The target was an SCP2 domain-containing protein.

Target sequence: MPIFKSVEQVEEVYHHLFKILLSDDEVIAKAKAVDRTLHLILTKPDVEFFVTPEGVVPGPDGRKEIKVKMSCDTGHVLWTGDLLVPLAVATGKVRIKGNVAKVLEFVPVLRPAFDVYSTIAAEHGIVA

Starting minibinder sequence: NPPLTVTARSALIMSKNNFAIAALFFAEAEKAGGDQARENRRKGRYYHREGERDFQEFLMRIQ

The predicted pose of the binder on its target:
Amino acid sequence: MPIFKSVEQVEEVYHHLFKILLSDDEVIAKAKAVDRTLHLILTKPDVEFFVTPEGVVPGPDGRKEIKVKMSCDTGHVLWTGDLLVPLAVATGKVRIKGNVAKVLEFVPVLRPAFDVYSTIAAEHGIVA
Amino acid sequence: NPPLTVTARSALIMSKNNFAIAALFFAEAEKAGGDQARENRRKGRYYHREGERDFQEFLMRIQ
């Protein structure tokens, strides 16, 4: 059963998560060092984001990209802090085009979002 | 659902994530030479220490 019921829910939760992450000094430093645009492709429902160190942008911004694809349900497991990301990549639940090591190095840096995700999700009607 | 702190289960999962990242960099160091091998070992050690820190957090939370 899908966790997210609408594109609007996904957008509201993810914009809030990205706002928090892009206010964290360690996240910003890592994002600048990686120097890629994250093209995040979510499914069920289908929603895409382009994320840069300076913020979420409406489309490609000229930087090289890393593409990361997963279902919204897999994303939910990530944000609750319960996803073993290397296994998810090996089993196809997370698909990466670009530098896999750069993506894996970002996982520990996402921890500030794990602490607040259930609150954000509940604000938008998701039981976390 | 629990408050905003990391749970014991999440600390264990993050420990495993960090150890897997460390293993990646140690394996890459064996293939590389010179400065790249040194940098890969530095990253391997960094993520290994982070994994150990997360594991200790897990142990503290299950006491």
């Amino acid at each position: 059963m899908p966790i997210f019921k609408s594109v609007e829910q996904v957008e509201e939760v993810y914009h809030h998560l990205f706002k928090i992450l892009l206010s964290d000094d360690e996240v910003i430093a890592k994002a600048k060092a990686v120097d890629r645009t994250l093209h995040l492709i979510l499914t069920k429902p289908d929603v895409e984001f382009f994320v840069t160190p300076e913020g979420v942008v409406p489309g490609p911004d000229g930087r090289k990209e890393i593409k990361v694809k997963m279902s919204c349900d897999t994303g939910h497991v990530l944000w609750t802090g319960d996803l073993l990301v290397p296994l998810a990549v090996a089993t196809g639940k997370v698909r990466i085009k670009g530098n896999v090591a750069k993506v894996l190095e970002f996982v520990p840096v996402l921890r500030p979002a794990f602490d607040v995700y259930s609150t954000i999700a509940a604000e938008h009607g998701i039981v976390a | 659902n629990p408050p905003l702190t990391v749970t014991a289960r999440s600390a264990l999962i993050m420990s495993k994530n960090n150890f897997a990242i460390a293993a990646l960099f140690f394996a890459e160091a064996e293939k590389a030479g010179g400065d790249q091998a040194r940098e890969n070992r530095r990253k391997g050690r960094y993520y290994h220490r982070e994994g150990e820190r997360d594991f200790q957090e897990f142990l503290m939370r299950i006491q």

Every structure and every effect on binding described here was predicted by computation, and none was measured.

In the first step, I13->V and L24->I were evaluated together, and their predicted effect on binding was neutral. Both lay in the binder's first helix. V13 kept the contact that isoleucine had made with target D82 and added target G81. L24 had rested against target A101, whereas I24 only grazed target P86 and L104. Binder K16 also replaced binder N17 against target L84. The starting design remained the reference, the design on which each mutation was built and against which it was judged.

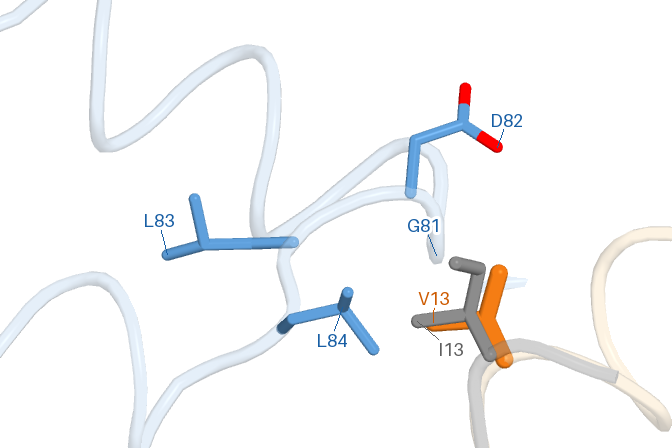
I13->V is shown with the old side chain in gray, the new one in orange, and target G81, D82, L83 and L84 in blue. In every panel, a dashed line is a polar contact in that particular model; some don't hold up in repeat predictions, and the text doesn't count them.

The variant carrying Y46->W and Y47->H, both in the second helix, was predicted to bind less strongly than the reference. Y46 had made no lasting contact with the target, but Y47 had lain against target E105 and hydrogen-bonded to it. The variant could not be placed reliably on the target. A shorter histidine may have failed to reach the carboxylate, although the effects of the two mutations could not be separated.

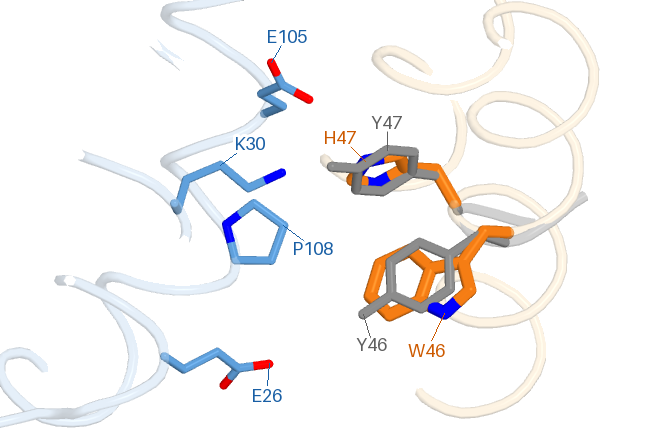
Y47->H and Y46->W are shown with target E26, K30, E105 and P108.

For this binder, N17->D severely hindered predicted binding. From the first helix, N17 had hydrogen-bonded to the backbone of target L83 and V85 and touched L84 between them. No dependable pose emerged for the variant. Aspartate has nearly the same shape as asparagine but is charged and lacks the amide's donor, which probably made it a poor partner for backbone carbonyls.

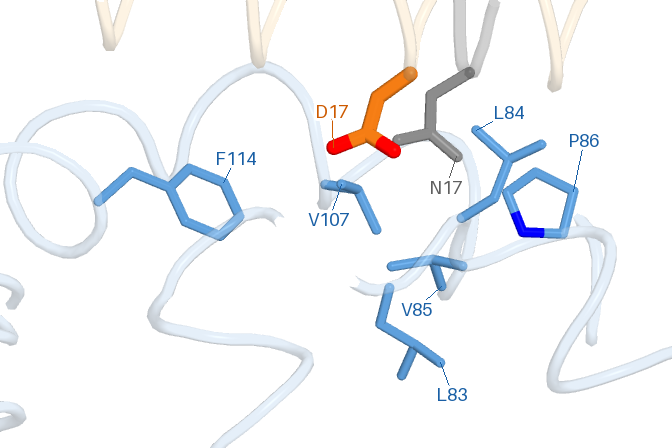
N17->D is shown with target L83, L84, V85 and P86.

When S10->T was modelled, it appeared to leave binding unaffected. S10, in the first helix, had only brushed target T80 and G81, while threonine, with its extra methyl group, packed against target R111 and F114. That gain may have been offset elsewhere, as binder M14 lost contact with target V107 and binder L24 with target A101.

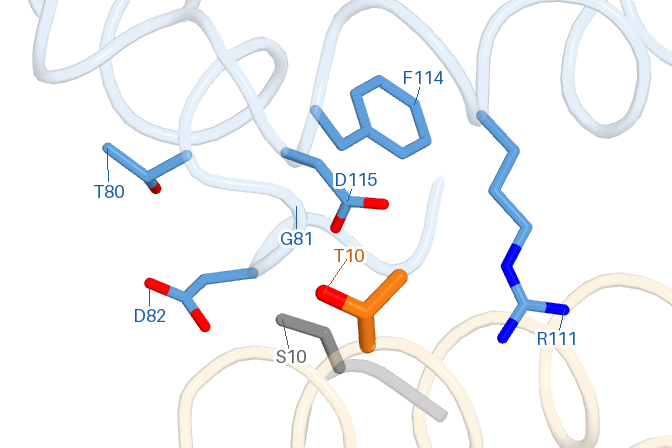
S10->T is shown with target T80, G81, R111 and F114.

Introduced into the second helix, D54->E conserved the predicted affinity. The longer acid kept the salt bridge to target R111 and also lay against that side chain. However, binder E57 lost its own bridge to the arginine, and binder L24 left target A101. One acid seemed to have gained at the other's expense.

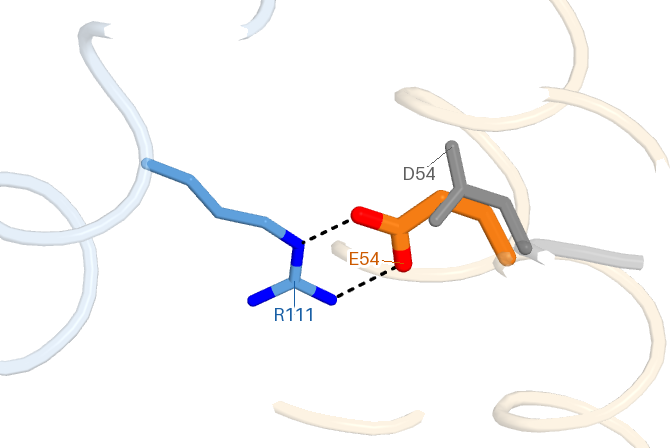
D54->E is shown with target R111.

For P2->A, the computed change in binding was essentially none. This position sat in a loop at the binder's N-terminus, where neither proline nor alanine engaged the target consistently.

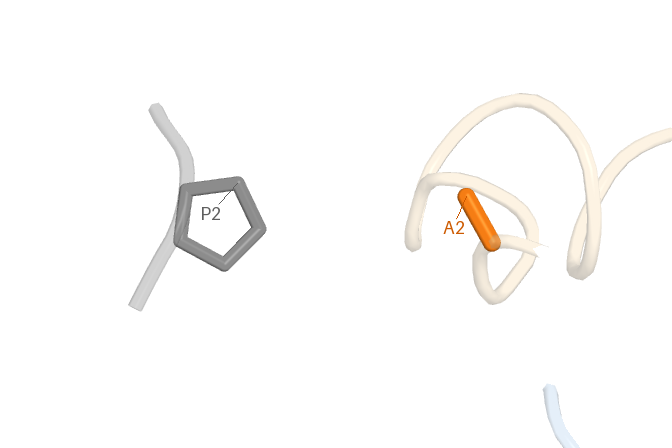
P2->A is shown with the old binder laid onto the new pose and no target residue near enough to draw.

T7->K and Q36->E were assessed as a pair, and the prediction was neutral. T7, early in the first helix, had formed no stable contact, and K7 only just reached target D115. Position 36, in the second helix, had no regular partner on the target with either side chain, and binder L24 lost its contact with target A101. The starting design was still the reference.

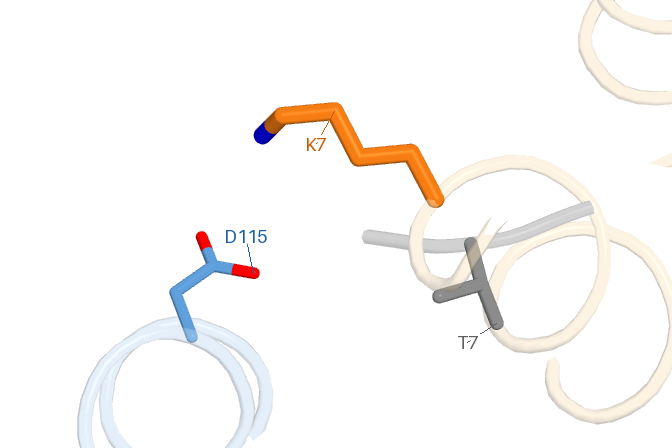
T7->K is shown with target D115.

The variant combining T7->K with N17->Q was predicted to bind far more strongly than the reference. This time K7 formed a salt bridge with target D115 and a backbone hydrogen bond to target R111. Q17 retained the asparagine's contact with target L84 and its hydrogen bond to the backbone of target V85, and it extended to target V107. Nearby, binder V6 settled against target D115, binder R9 bonded to the backbone of target T80, and binder S10 bonded to target R111. Binder R9 gave up its salt bridge to target D82, binder I13 left the same residue, and binder M14 left target V107.

Since T7->K had made no difference alongside Q36->E, the longer amide may have seated the helix so that the lysine could engage. N17->Q was never tested alone, however, so the gain belonged to the pair. Both mutations were carried forward in the new reference.

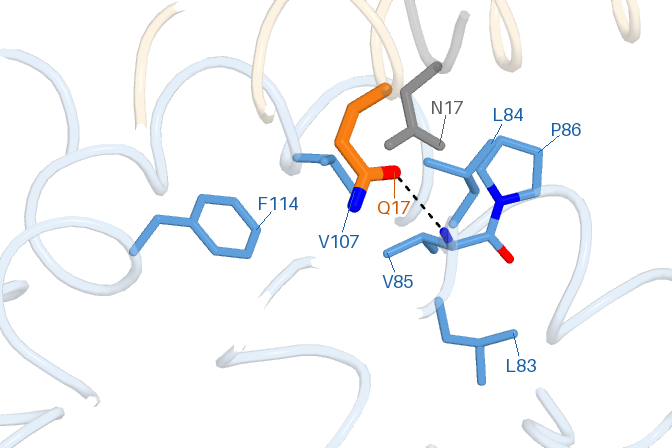
N17->Q is shown with target L83, L84, V85 and V107.

In this background, I21->W greatly hindered modelled binding. I21, in the first helix, had fitted against target P86, V107 and P108. Tryptophan reached target V85, P86, L104 and V107 but no longer P108. Binder Q17 lost its packing with target V107, as did binder F25 and K43 with target E105. The indole was probably too bulky for this hydrophobic site and displaced its neighbours.

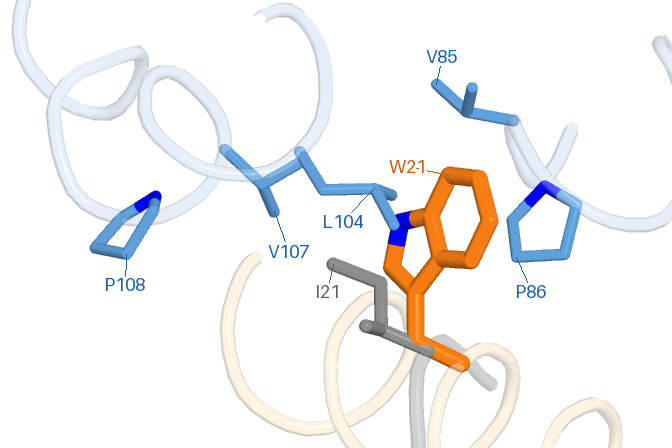
I21->W is shown with target V85, P86, L104, V107 and P108.

Modelled together, Q17->R and L24->V appeared to impair binding severely. In the reference, Q17 had bonded to the backbone of target V85 between target L84 and V107, and L24 had touched target L104. The variant's position on the target was too uncertain for new contacts to be read. A long, charged side chain may have been ill suited to the amide's site, and valine may have been too short, but neither could be singled out.

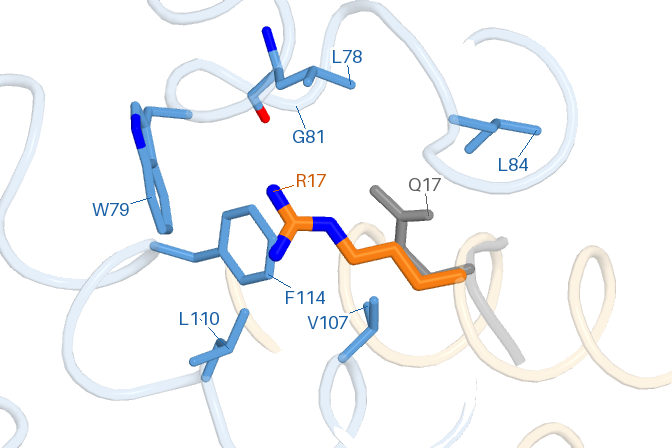
Q17->R is shown on the earlier design's pose, with target L78, W79, L84, V107 and F114.

Placed in the binder on its own, Q17->Y compromised the predicted affinity. Tyrosine hydrogen-bonded to the backbone of target L78 and packed among target L78, G81, V85, V107 and F114, while binder K16 gained a bond to the backbone of target G81. The extent of these contacts did not explain the decline. The ring did forfeit glutamine's backbone bond to target V85 and its contact with L84, which may have mattered more.

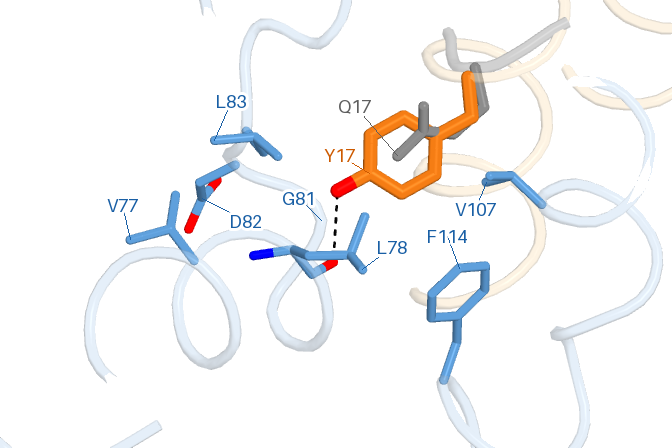
Q17->Y is shown with target L78, G81, V107 and F114.

For L24->W, the computed change in binding was an increase. Leucine had met only target L104, whereas tryptophan spread across target V100, A101 and L104, and binder I21 now reached L104 too. A broad aromatic face probably covered this nonpolar stretch of target helix better than a branched aliphatic chain could. L24->W joined T7->K and N17->Q in the reference.

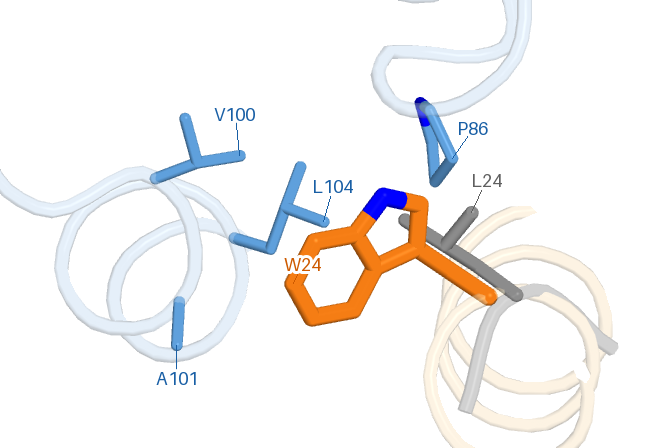
L24->W is shown with target P86, V100, A101 and L104.

V6->P was evaluated next, and its predicted effect was neutral. Valine had leaned on target D115, which proline scarcely reached, but binder S10 picked up packing with that residue. Proline is often tolerated near the beginning of a helix, which may be why it cost nothing evident here. The reference kept V6.

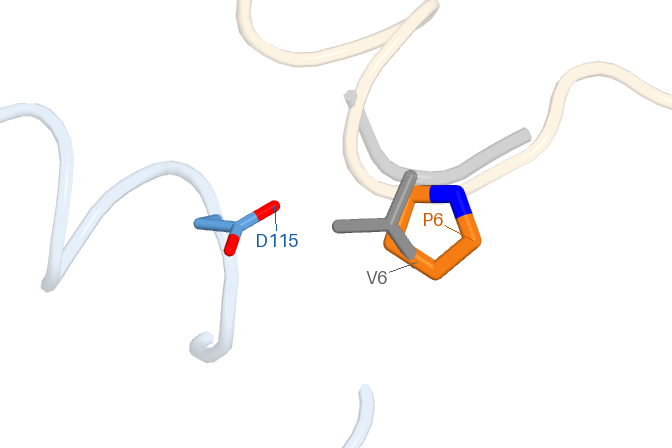
V6->P is shown with target D115.

The variant with A11->I and F25->T, both in the first helix, was predicted to bind far less strongly than the reference. I11 pressed against target R111, which alanine had only skimmed. F25 had covered target A101 and E105, but T25 held no lasting contact. Binder K7 lost its backbone bond to target R111 and its salt bridge to target D115, and binder S10 lost its bond to R111 while gaining packing with D115. Crowding at the arginine, removal of the ring, or both could have been responsible.

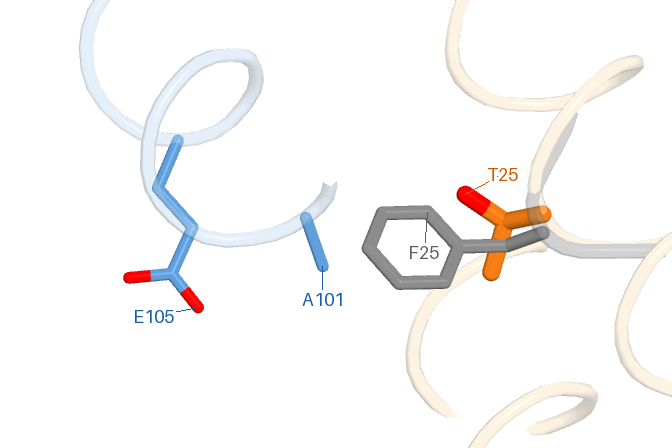
F25->T is shown with target A101 and E105.

For this binder, N18->A with R38->K was predicted to be binding-neutral. N18, in the first helix, had made only glancing contact with target P108, and alanine lost even that. Position 38, in the second helix, did not steadily engage the target before or after. Neither mutation was kept.

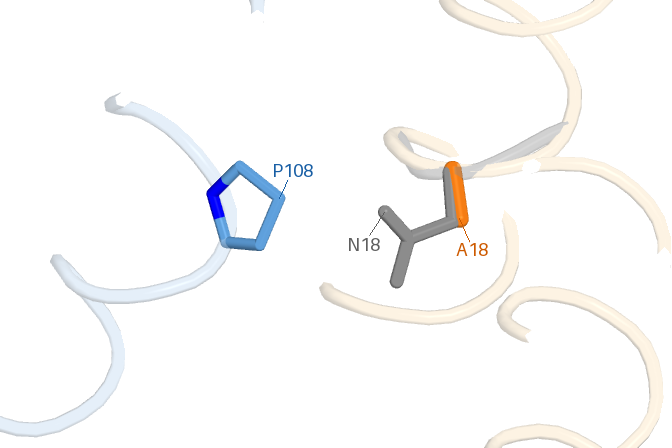
N18->A is shown with target P108.

As modelled, V6->R appeared to leave binding unchanged. Arginine preserved valine's packing against target D115 and added a salt bridge, and binder S10 also moved against that aspartate. Binder K7 already paired with D115, so another positive charge may have had little to add. The reference stayed as it was.

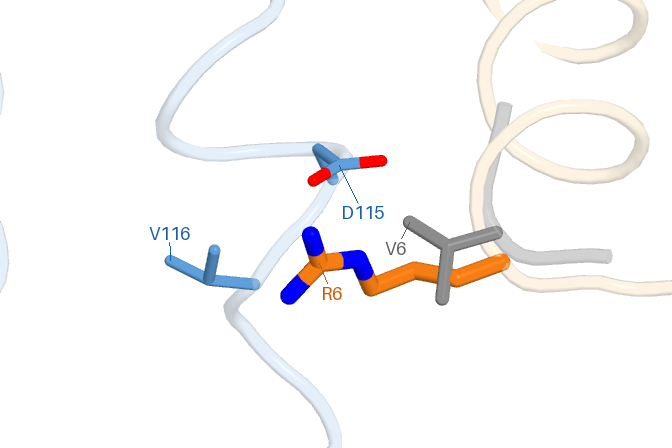
V6->R is shown with target D115 and V116.

Introduced together, S10->T and W24->F conserved the predicted affinity. Phenylalanine covered target V100, A101 and L104, as tryptophan had. T10 kept serine's hydrogen bond to target D115 and packed against both D115 and R111, but no longer bonded to the arginine. Binder K7 also lost its backbone bond to target R111, while binder D54 gained a salt bridge to it and binder K16 met target L84. These exchanges seemed to balance, and the pair was not adopted.

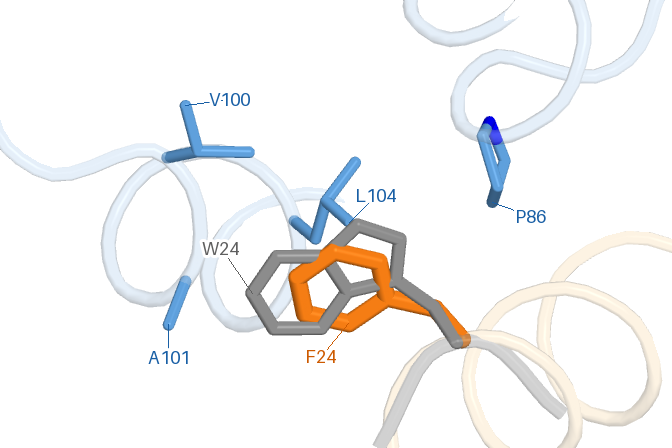
W24->F is shown with target P86, V100, A101 and L104.

For S10->Q with A11->Q, the computed change in binding was a decrease. Serine had hydrogen-bonded to target R111 and D115, whereas Q10 bonded to the backbone of target F114 and lay against F114 and D115. Q11, like alanine, hardly met target R111. Binder R9 regained a salt bridge to target D82, but binder V6 left target D115, and binder K7 lost both its bridge to D115 and its backbone bond to R111. The added bulk probably disturbed this polar network, although neither mutation was tested separately.

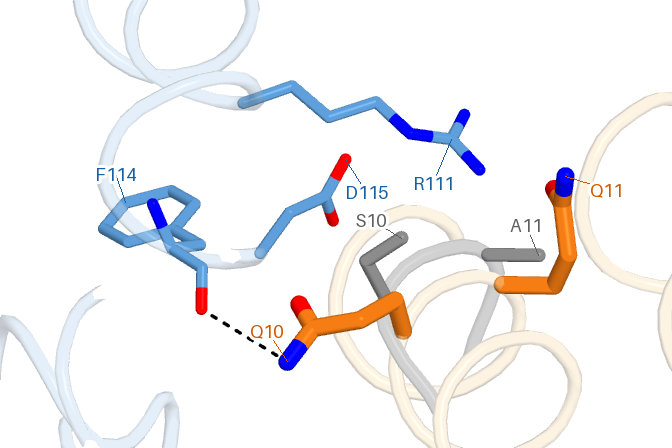
S10->Q and A11->Q are shown with target R111, F114 and D115.

W24->Y was evaluated alone, and the predicted effect on binding was neutral. Tyrosine retained the contacts with target V100 and L104 but not A101, suggesting that a smaller aromatic ring was sufficient. The reference kept W24.

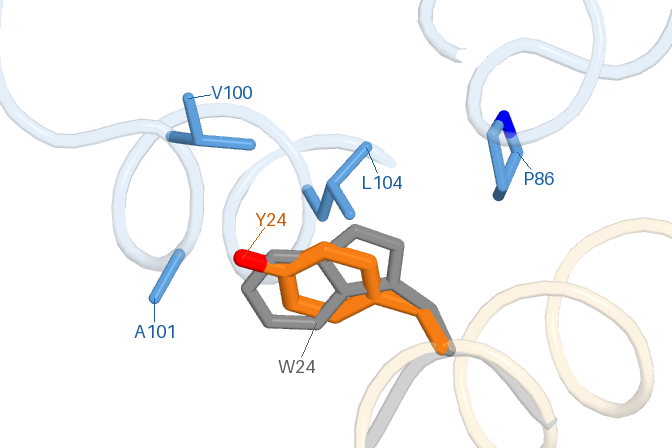
W24->Y is shown with target P86, V100, A101 and L104.

The best design overall carried T7->K, N17->Q and L24->W. It was predicted to bind far better than the starting design, and its interface was modelled with confidence.

Its sequence was: NPPLTVKARSALIMSKQNFAIAAWFFAEAEKAGGDQARENRRKGRYYHREGERDFQEFLMRIQ

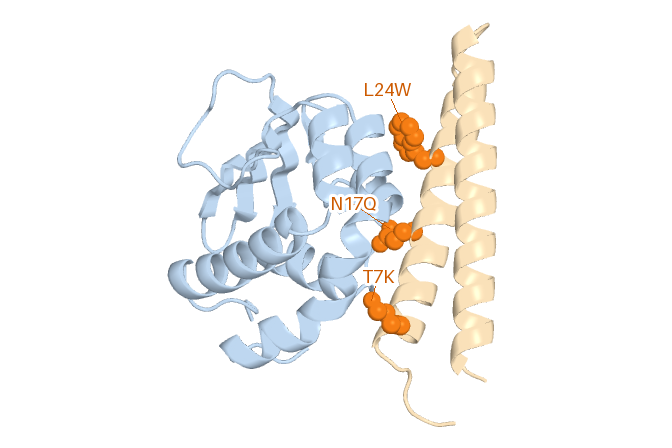
The whole final complex is shown with the target in pale blue, the binder in pale orange, and the side chains from T7->K, N17->Q and L24->W as orange spheres.

Against this target, the predictions favored a helix that combined backbone hydrogen bonding with well-fitted hydrophobic packing. Binder position 17 did best with a neutral amide, and in the best design glutamine bonded to the backbone of target L83 and V85. Position 21 suited isoleucine, against target P86, L104, V107 and P108. Position 24 favored an aromatic ring over target V100 and L104, with tyrosine matching tryptophan, as did phenylalanine alongside S10->T. Binder I13, M14, A20 and F25 completed the nonpolar face, although M14 and A20 were never varied.

Around that face, the favored arrangement had lysine at binder position 7 and a small hydroxyl side chain at 10, facing target R111 and D115. From the second helix, an acid paired with target R111, while binder K43 and Y47 held target E105. The predictions argued against aspartate or tyrosine at binder position 17 and tryptophan at 21. On the less certain evidence of paired mutations, they also discouraged arginine at 17 with valine at 24, bulky residues at 10 and 11, and replacing F25 or the Y46 and Y47 pair. The changes tried at binder positions 2, 6, 18, 36, 38 and 54 made little predicted difference, even where they added a contact.